The target is a metal-sulfur cluster assembly factor from Latescibacteria bacterium.

Target sequence: MGKDKRNLGDLRHRVLERLKGVQDPELKTDVVSLGLIRELSVDEGGRVHIVFRPTSPLCPLAFKIALDIREAAEEVEGVREVEVEAVDFLWANQLRAFLKGAREDGLT

Starting minibinder: GFSREQRRFLRKVRRFIREHFGDELADFFDERLEDEARFEAFQREKERILYEYAGEYLGDDDFSEAVRIGIWAAAAAAVYERLKAQ

Predicted structure:
């Protein structure tokens, strides 16, 4: 049985709703309401790709926010993999490595 | 001096910095670990930077080790970038 557009739209919506539980520590408001989620896509295999923009290119708390985003999205039924990227962030490549290492080393 | 647990944590931060941020930042971080006055000064600047982004002082107790490693590495990089911009 294949997925249709309604199923992918529903999964995307449920992921987006879950991300409203992720708070930006600086502004004490969720990352969705702040407009920090710049891209959110899902595919038929349950792979989720999220791009967020930290409030500053130097914000060290982006590492916490990225893990919180990934963790929140992973809790949604139907999600099998989550990739989180940052844009306009000086250490975006290091963040990608960090997220990969945290998964592989059992860090959470 | 550093507790055994703190030394283990700082070695993980140092390793992550050297592997992913490069030798220049890793050497900067090592210099801050060599003596207590330098480390205390670095910690004050790190806490100041985190305060600027969080609006409050955050304790390490609220974070997992993975999050703490990432925050420390990025904060060290932010301190270093500010010194270079002088």
């Amino acid at each position: 049985m294949g997925k249709d557009k309604r199923n992918l739209g529903d999964l995307r919506h449920r992921v987006l709703e879950r991300l409203k539980g992720v708070q930006d520590p600086e502004l004490k408001t969720d990352v969705v309401s702040l407009g920090l989620i710049r891209e959110l896509s899902v595919d038929e295999g349950g792979r989720v790709h999220i791009v967020f923009r930290p409030t500053s290119p130097l914000c060290p708390l982006a590492f916490k926010i990225a893990l919180d985003i990934r963790e929140a999205a992973e809790e949604v039924e139907g999600v099998r993999e989550v990739e989180v990227e940052a844009v306009d962030f000086l250490w975006a490549n290091q963040l990608r490595a960090f997220l990969k290492g945290a998964r592989e080393d059992g860090l959470t | 001096g550093f507790s055994r647990e703190q030394r283990r944590f700082l070695r993980k931060v140092r390793r992550f910095i050297r592997e992913h941020f490069g030798d220049e930042l890793a050497d900067f971080f090592d210099e801050r670990l060599e003596d207590e006055a330098r480390f205390e000064a670095f910690q004050r600047e790190k806490e100041r930077i985190l305060y600027e982004y969080a609006g409050e002082y955050l304790g390490d107790d609220d974070f997992s080790e993975a999050v703490r490693i990432g925050i420390w590495a990025a904060a060290a990089a932010a301190v270093y970038e500010r010194l270079k911009a002088q």

Every structure and effect described here comes from computational prediction, and none has been measured.

The first candidate makes the replacements A75P and A78V in the binder's fourth helix, where Ala75 rests on target Pro60 and Ala78 grazes target Trp91. Predicted affinity falls, and the starting sequence remains the working design. The model cannot place the candidate reliably. Proline probably disrupts the helix, though the bulkier valine may contribute.

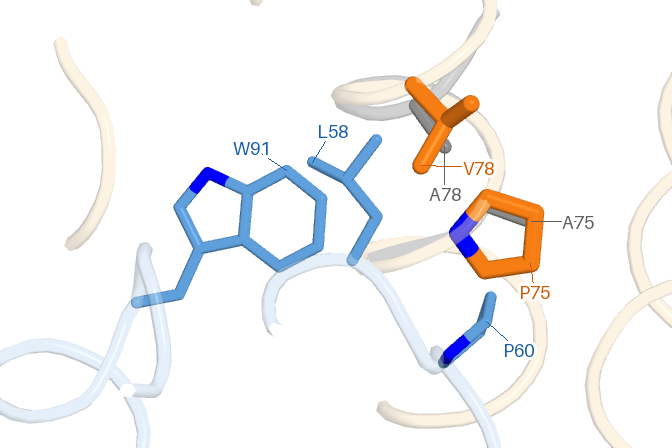
A75P and A78V laid onto the earlier pose near target Leu58, Pro60 and Trp91, with old side chains gray, new ones orange and target residues blue. These views use one predicted model apiece and draw its polar contacts as dashes; a bond that most other predictions lack is treated as absent in the text.

Next come V13T, Y53M and E56I. Binder Val13 has no lasting contact, loop residue Tyr53 hydrogen-bonds to target Ser56 and lies against Leu58, Cys59 and Pro60, and Glu56 forms a salt bridge with target Lys28. Predicted binding is improved, and all three are kept. Met53 retains the nonpolar contacts, Ile56 only brushes target Pro25 and Lys28, and Thr13 stays clear. The lost polar bonds appear dispensable, but no single replacement can be credited.

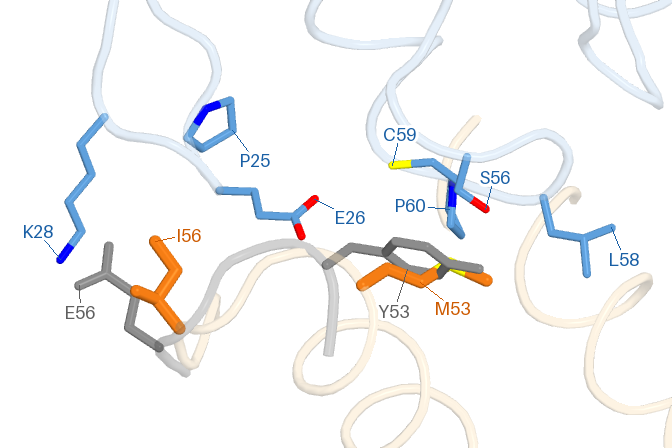
Y53M and E56I with target Pro25, Glu26, Lys28, Ser56, Leu58, Cys59 and Pro60.

F21Y, V67A and A74V alter binder Phe21, which meets target Trp91 and Gln94, Val67, which meets target Lys64, and Ala74, which sits against target Pro60, Phe63 and Trp91. The modelled interaction gets weaker, so the working design stands. No dependable pose emerges. A hydroxyl at 21 may be hard to bury, but either other replacement could be responsible.

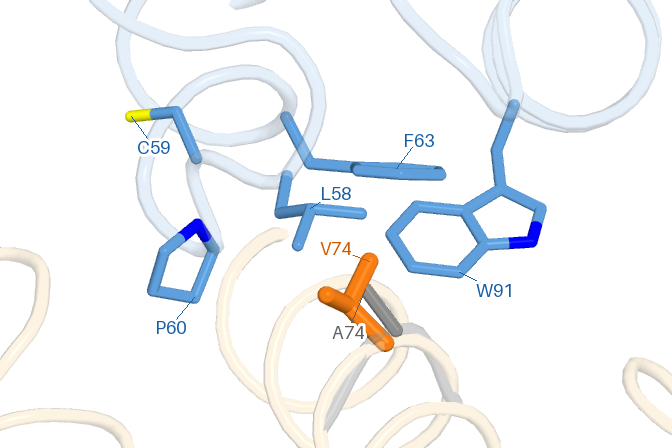
A74V among target Leu58, Cys59, Pro60, Phe63 and Trp91.

M53P and F63W change two binder loop residues: Met53 touches target Leu58, Cys59 and Pro60, and Phe63 touches target Leu61 and Lys64. Predicted affinity rises, and the pair joins the working design. Pro53 now lies against target Glu26, while Trp63 keeps the phenylalanine's partners and adds target Pro25. The larger ring may cover more surface, and proline may stiffen the loop.

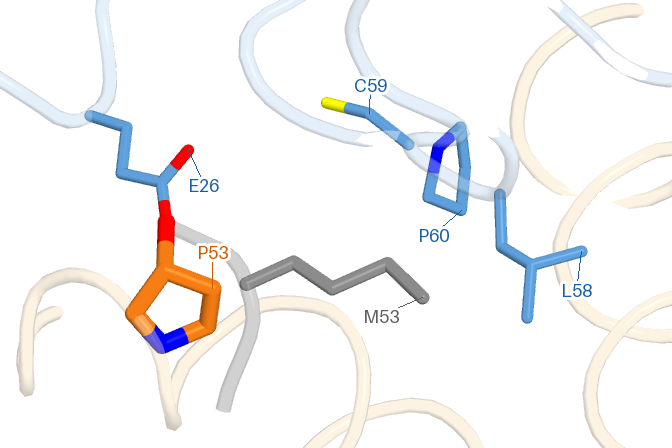
M53P beside target Glu26, Leu58, Cys59 and Pro60.

A74V returns, this time with V67S. Binder Ala74 faces target Pro60, Phe63 and Trp91, and Val67 leans on target Lys64. The modelled interaction gets stronger, and both are carried forward. Ser67 still touches Lys64, and Val74 additionally reaches target Phe89, plausibly filling this aromatic pocket better than alanine does. Valine alone is therefore unlikely to explain the earlier loss, although the surrounding sequence has changed.

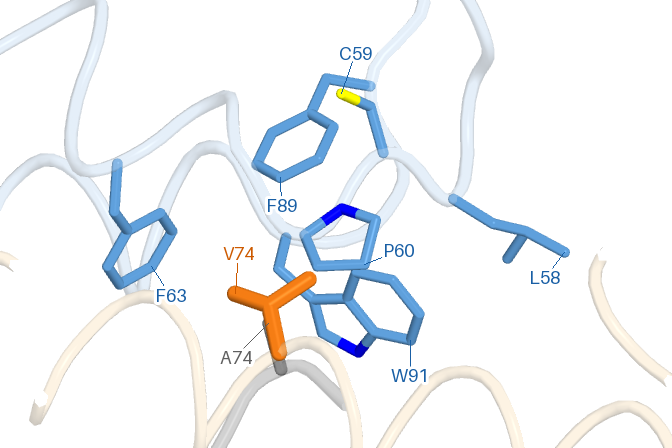
A74V with target Leu58, Cys59, Pro60, Phe63, Phe89 and Trp91.

The following candidate pairs F16M with V74W. Phe16, in the binder's first helix, contacts target Phe63, Phe98 and Leu107, while Val74 occupies the pocket of target Pro60, Phe63, Phe89 and Trp91. Predicted affinity falls sharply, and neither is kept. Met16 trades Phe63 and Leu107 for target Gly101 and Ala102. Trp74 hydrogen-bonds to the backbone of target Leu58 and Cys59 but loses Phe89. Tryptophan may be too large here, and methionine may fit less well than a flat ring.

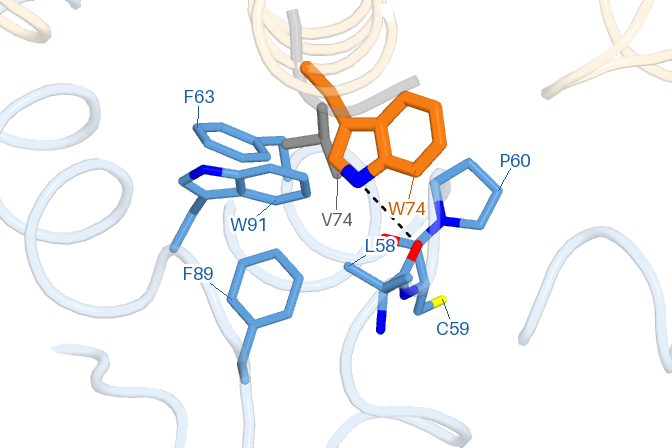
V74W against target Leu58, Cys59, Pro60, Phe63, Phe89 and Trp91.

S67V and V74I enlarge binder Ser67, on target Lys64, and Val74, in the aromatic pocket. Predicted binding is greatly reduced, leaving the working design as it is. Val67 still meets Lys64, but Ile74 misses target Phe89, and binder Phe16 loses target Leu107. Since earlier working designs carried Val67, the extra carbon at 74 is the likelier cause, though it is not isolated.

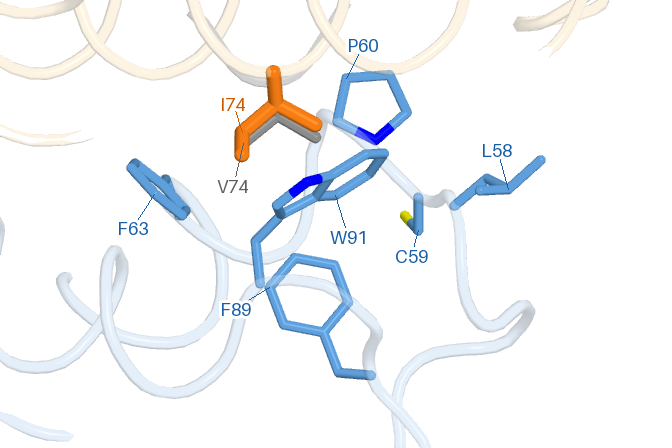
V74I surrounded by target Leu58, Cys59, Pro60, Phe63, Phe89 and Trp91.

In F16Y with P53R, the outgoing binder residues are Phe16, on target Phe63, Phe98 and Leu107, and Pro53, on target Glu26. The modelled interaction gets much weaker, and the pair is dropped. Tyr16 hydrogen-bonds to the backbone of target Gln94 but gives up Leu107. Arg53 lies on target Leu58 instead of pairing with Glu26. The new bond may not repay the burial of a hydroxyl, or the loop may miss proline's rigidity.

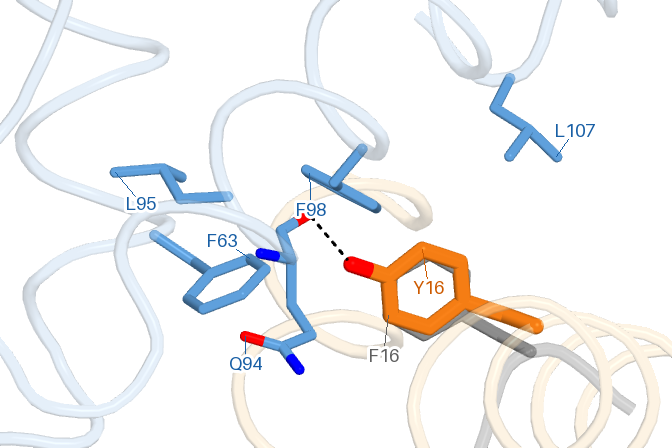
F16Y near target Phe63, Gln94, Leu95, Phe98 and Leu107.

I71L and V74E come next. Binder Ile71 lies across target Pro60, Leu61 and Lys64, one helical turn from Val74 in its pocket. Predicted affinity falls steeply, so both are discarded. The binder shifts on the target: Leu71 touches target Phe63 and Lys64, and Glu74 hydrogen-bonds to the backbone of target Ala62 and Phe63, losing Phe89. Burying a charge among nonpolar residues is probably costly, and leucine's different shape may add to the loss.

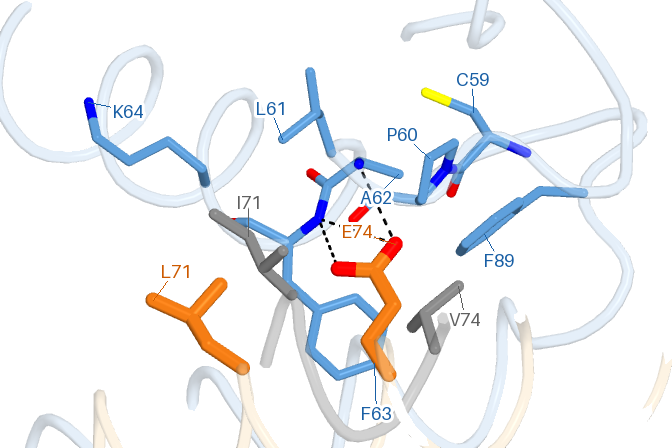
V74E and I71L with target Cys59, Pro60, Leu61, Ala62, Phe63, Lys64 and Phe89.

L33V, in the binder's second helix, and A54T, in a loop, replace residues with no persistent target contact. Predicted binding is improved, and this becomes the working design. Neither new side chain settles on the target. Elsewhere, binder Arg15 gains a hydrogen bond to the backbone of target Thr108, and binder Glu81 moves from target Trp91 to Leu58. Direct contacts do not explain the gain, which may reflect an adjustment of the binder's own fold.

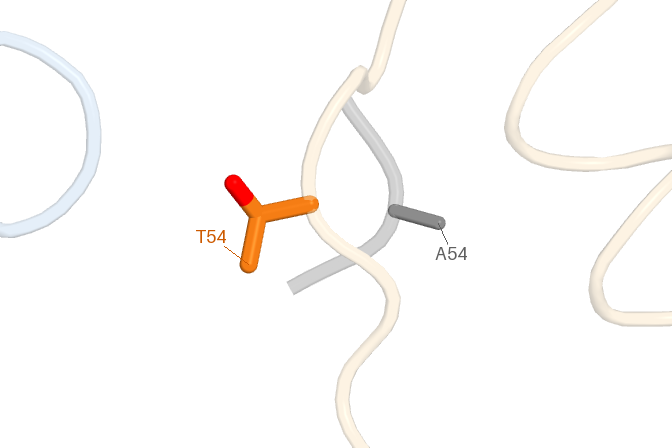
A54T, with no target residue close enough to be drawn.

G70Q and A77F both add bulk to the fourth helix, where binder Gly70 skims target Pro60, Phe63 and Phe98, and Ala77 rests on target Trp91. The modelled interaction becomes far weaker, and the working design is retained. The candidate has no reliable placement. This helix face probably sits too close to the target for one or both larger side chains.

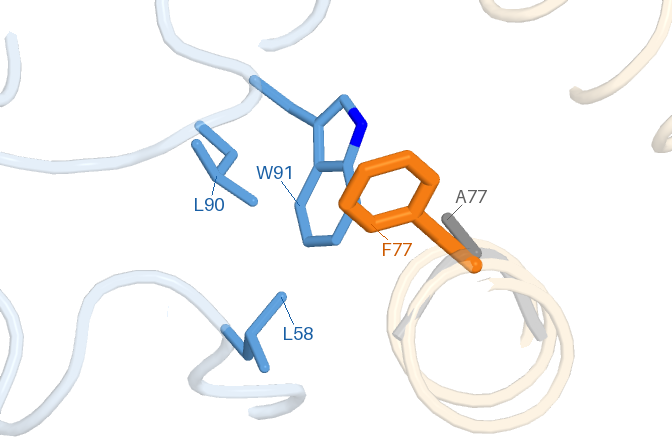
A77F laid onto the earlier pose near target Leu58, Leu90 and Trp91.

Another candidate combines K12R, I71P and E81W. Binder Lys12 lightly touches target Leu107 and Thr108, Ile71 contacts target Leu61 and Lys64, and Glu81 contacts target Leu58. Predicted binding is severely reduced, and none is adopted. The model leaves the arrangement unresolved. Proline is the main suspect, since it lacks the backbone hydrogen that a mid-helix position needs.

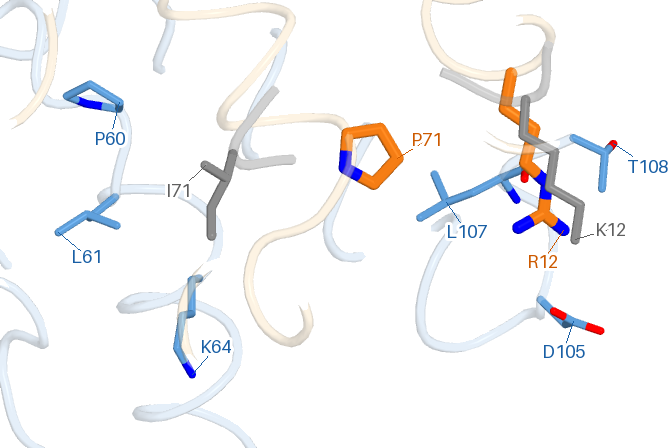
I71P and K12R laid onto the earlier pose with target Pro60, Leu61, Lys64, Asp105, Leu107 and Thr108.

K12L, S67Y and V74L act on binder Lys12, at the fringe by target Leu107 and Thr108, Ser67, on target Lys64, and Val74, in the aromatic pocket. Predicted affinity falls a long way, and the candidate is set aside. Its position on the target is uncertain. Crowding by Leu74 would fit the other losses with larger residues there, but Tyr67 is also a big increase in size.

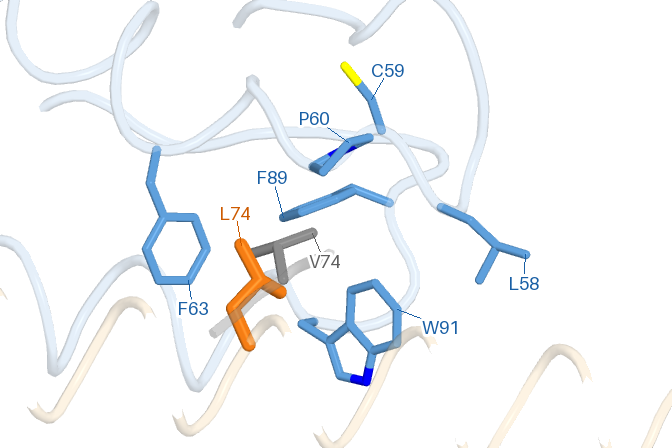
V74L among target Leu58, Cys59, Pro60, Phe63, Phe89 and Trp91.

I71L appears again, now with R82Y. Binder Ile71 touches target Leu61 and Lys64, and Arg82, near the end of the same helix, lies against target Leu58. The modelled interaction gets much weaker, so the working design stays. No trustworthy complex is obtained. Both candidates with Leu71 lose, suggesting that isoleucine's branching matters, although each has a second replacement.

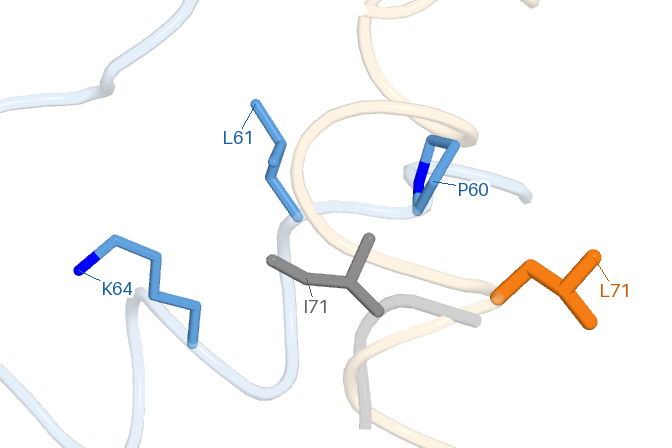
I71L laid onto the earlier pose beside target Pro60, Leu61 and Lys64.

F21E and R82M replace binder Phe21, on target Trp91 and Gln94, and Arg82, on target Leu58. Predicted binding is greatly reduced, and both are left behind. The model finds no convincing way to dock the candidate. Exchanging an aromatic ring for a charge beside Trp91 is a plausible cause, but this is also another loss in which Arg82 is removed.

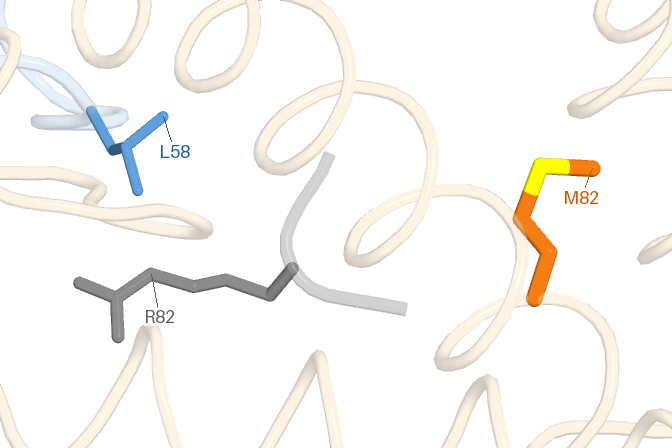
R82M laid onto the earlier pose next to target Leu58.

A66E and G70A change binder Ala66, on target Phe98, and Gly70, which just reaches target Pro60, Phe63 and Phe98. Predicted affinity falls, and the working design holds. Glu66 still touches Phe98, and Ala70 presses on Phe63 and Phe98, while binder Arg15 loses target Thr108 and Phe16 loses target Leu107. A charge beside an aromatic ring, or even a methyl group in the tight space at 70, may unsettle this edge of the interface.

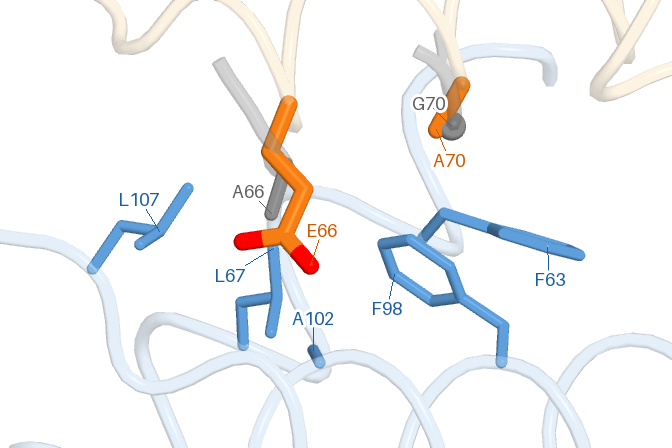
A66E and G70A with target Phe63, Leu67, Phe98, Ala102 and Leu107.

The best design overall carries V13T, L33V, Y53P, A54T, E56I, F63W, V67S and A74V. Its predicted binding is greatly improved over the start, and its interface is modelled with confidence.

Final sequence: GFSREQRRFLRKTRRFIREHFGDELADFFDERVEDEARFEAFQREKERILYEPTGIYLGDDDWSEASRIGIWAVAAAAVYERLKAQ

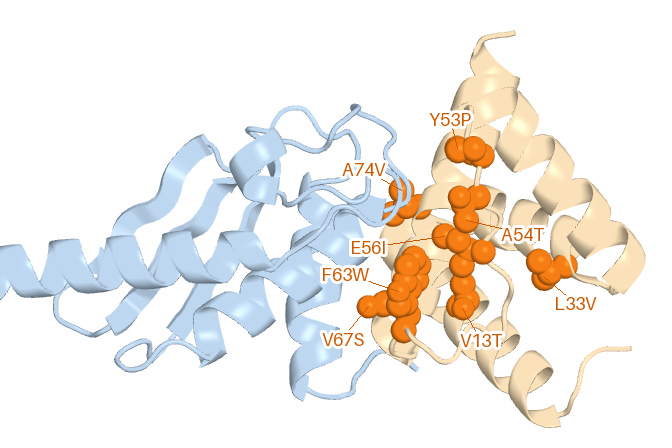
The final complex, with the target pale blue, the binder pale orange and the side chains that differ from the start as orange spheres.

The predictions favor a closely fitted, mostly nonpolar face, though every candidate changes several residues, so individual preferences are inferred. At its center, binder position 74 does best with valine against target Pro60, Phe63, Phe89 and Trp91. The same helix favors small residues at 66, 67, 70 and 77, isoleucine at 71 against target Leu61 and Lys64, and possibly arginine at 82 on target Leu58. Phenylalanine suits binder position 16, against target Phe63, Phe98 and Leu107, and position 21, against target Trp91 and Gln94. In the binder's loop, the favored pair is Pro53 by target Glu26 and Trp63 over target Pro25, Leu61 and Lys64.

The predictions disfavor proline within the fourth helix, extra bulk where that helix lies close to the target, and charges or hydroxyls set against the target's aromatic rings. New hydrogen bonds at binder positions 16 and 74 appear only in losing candidates, so a snug nonpolar fit looks like the better priority.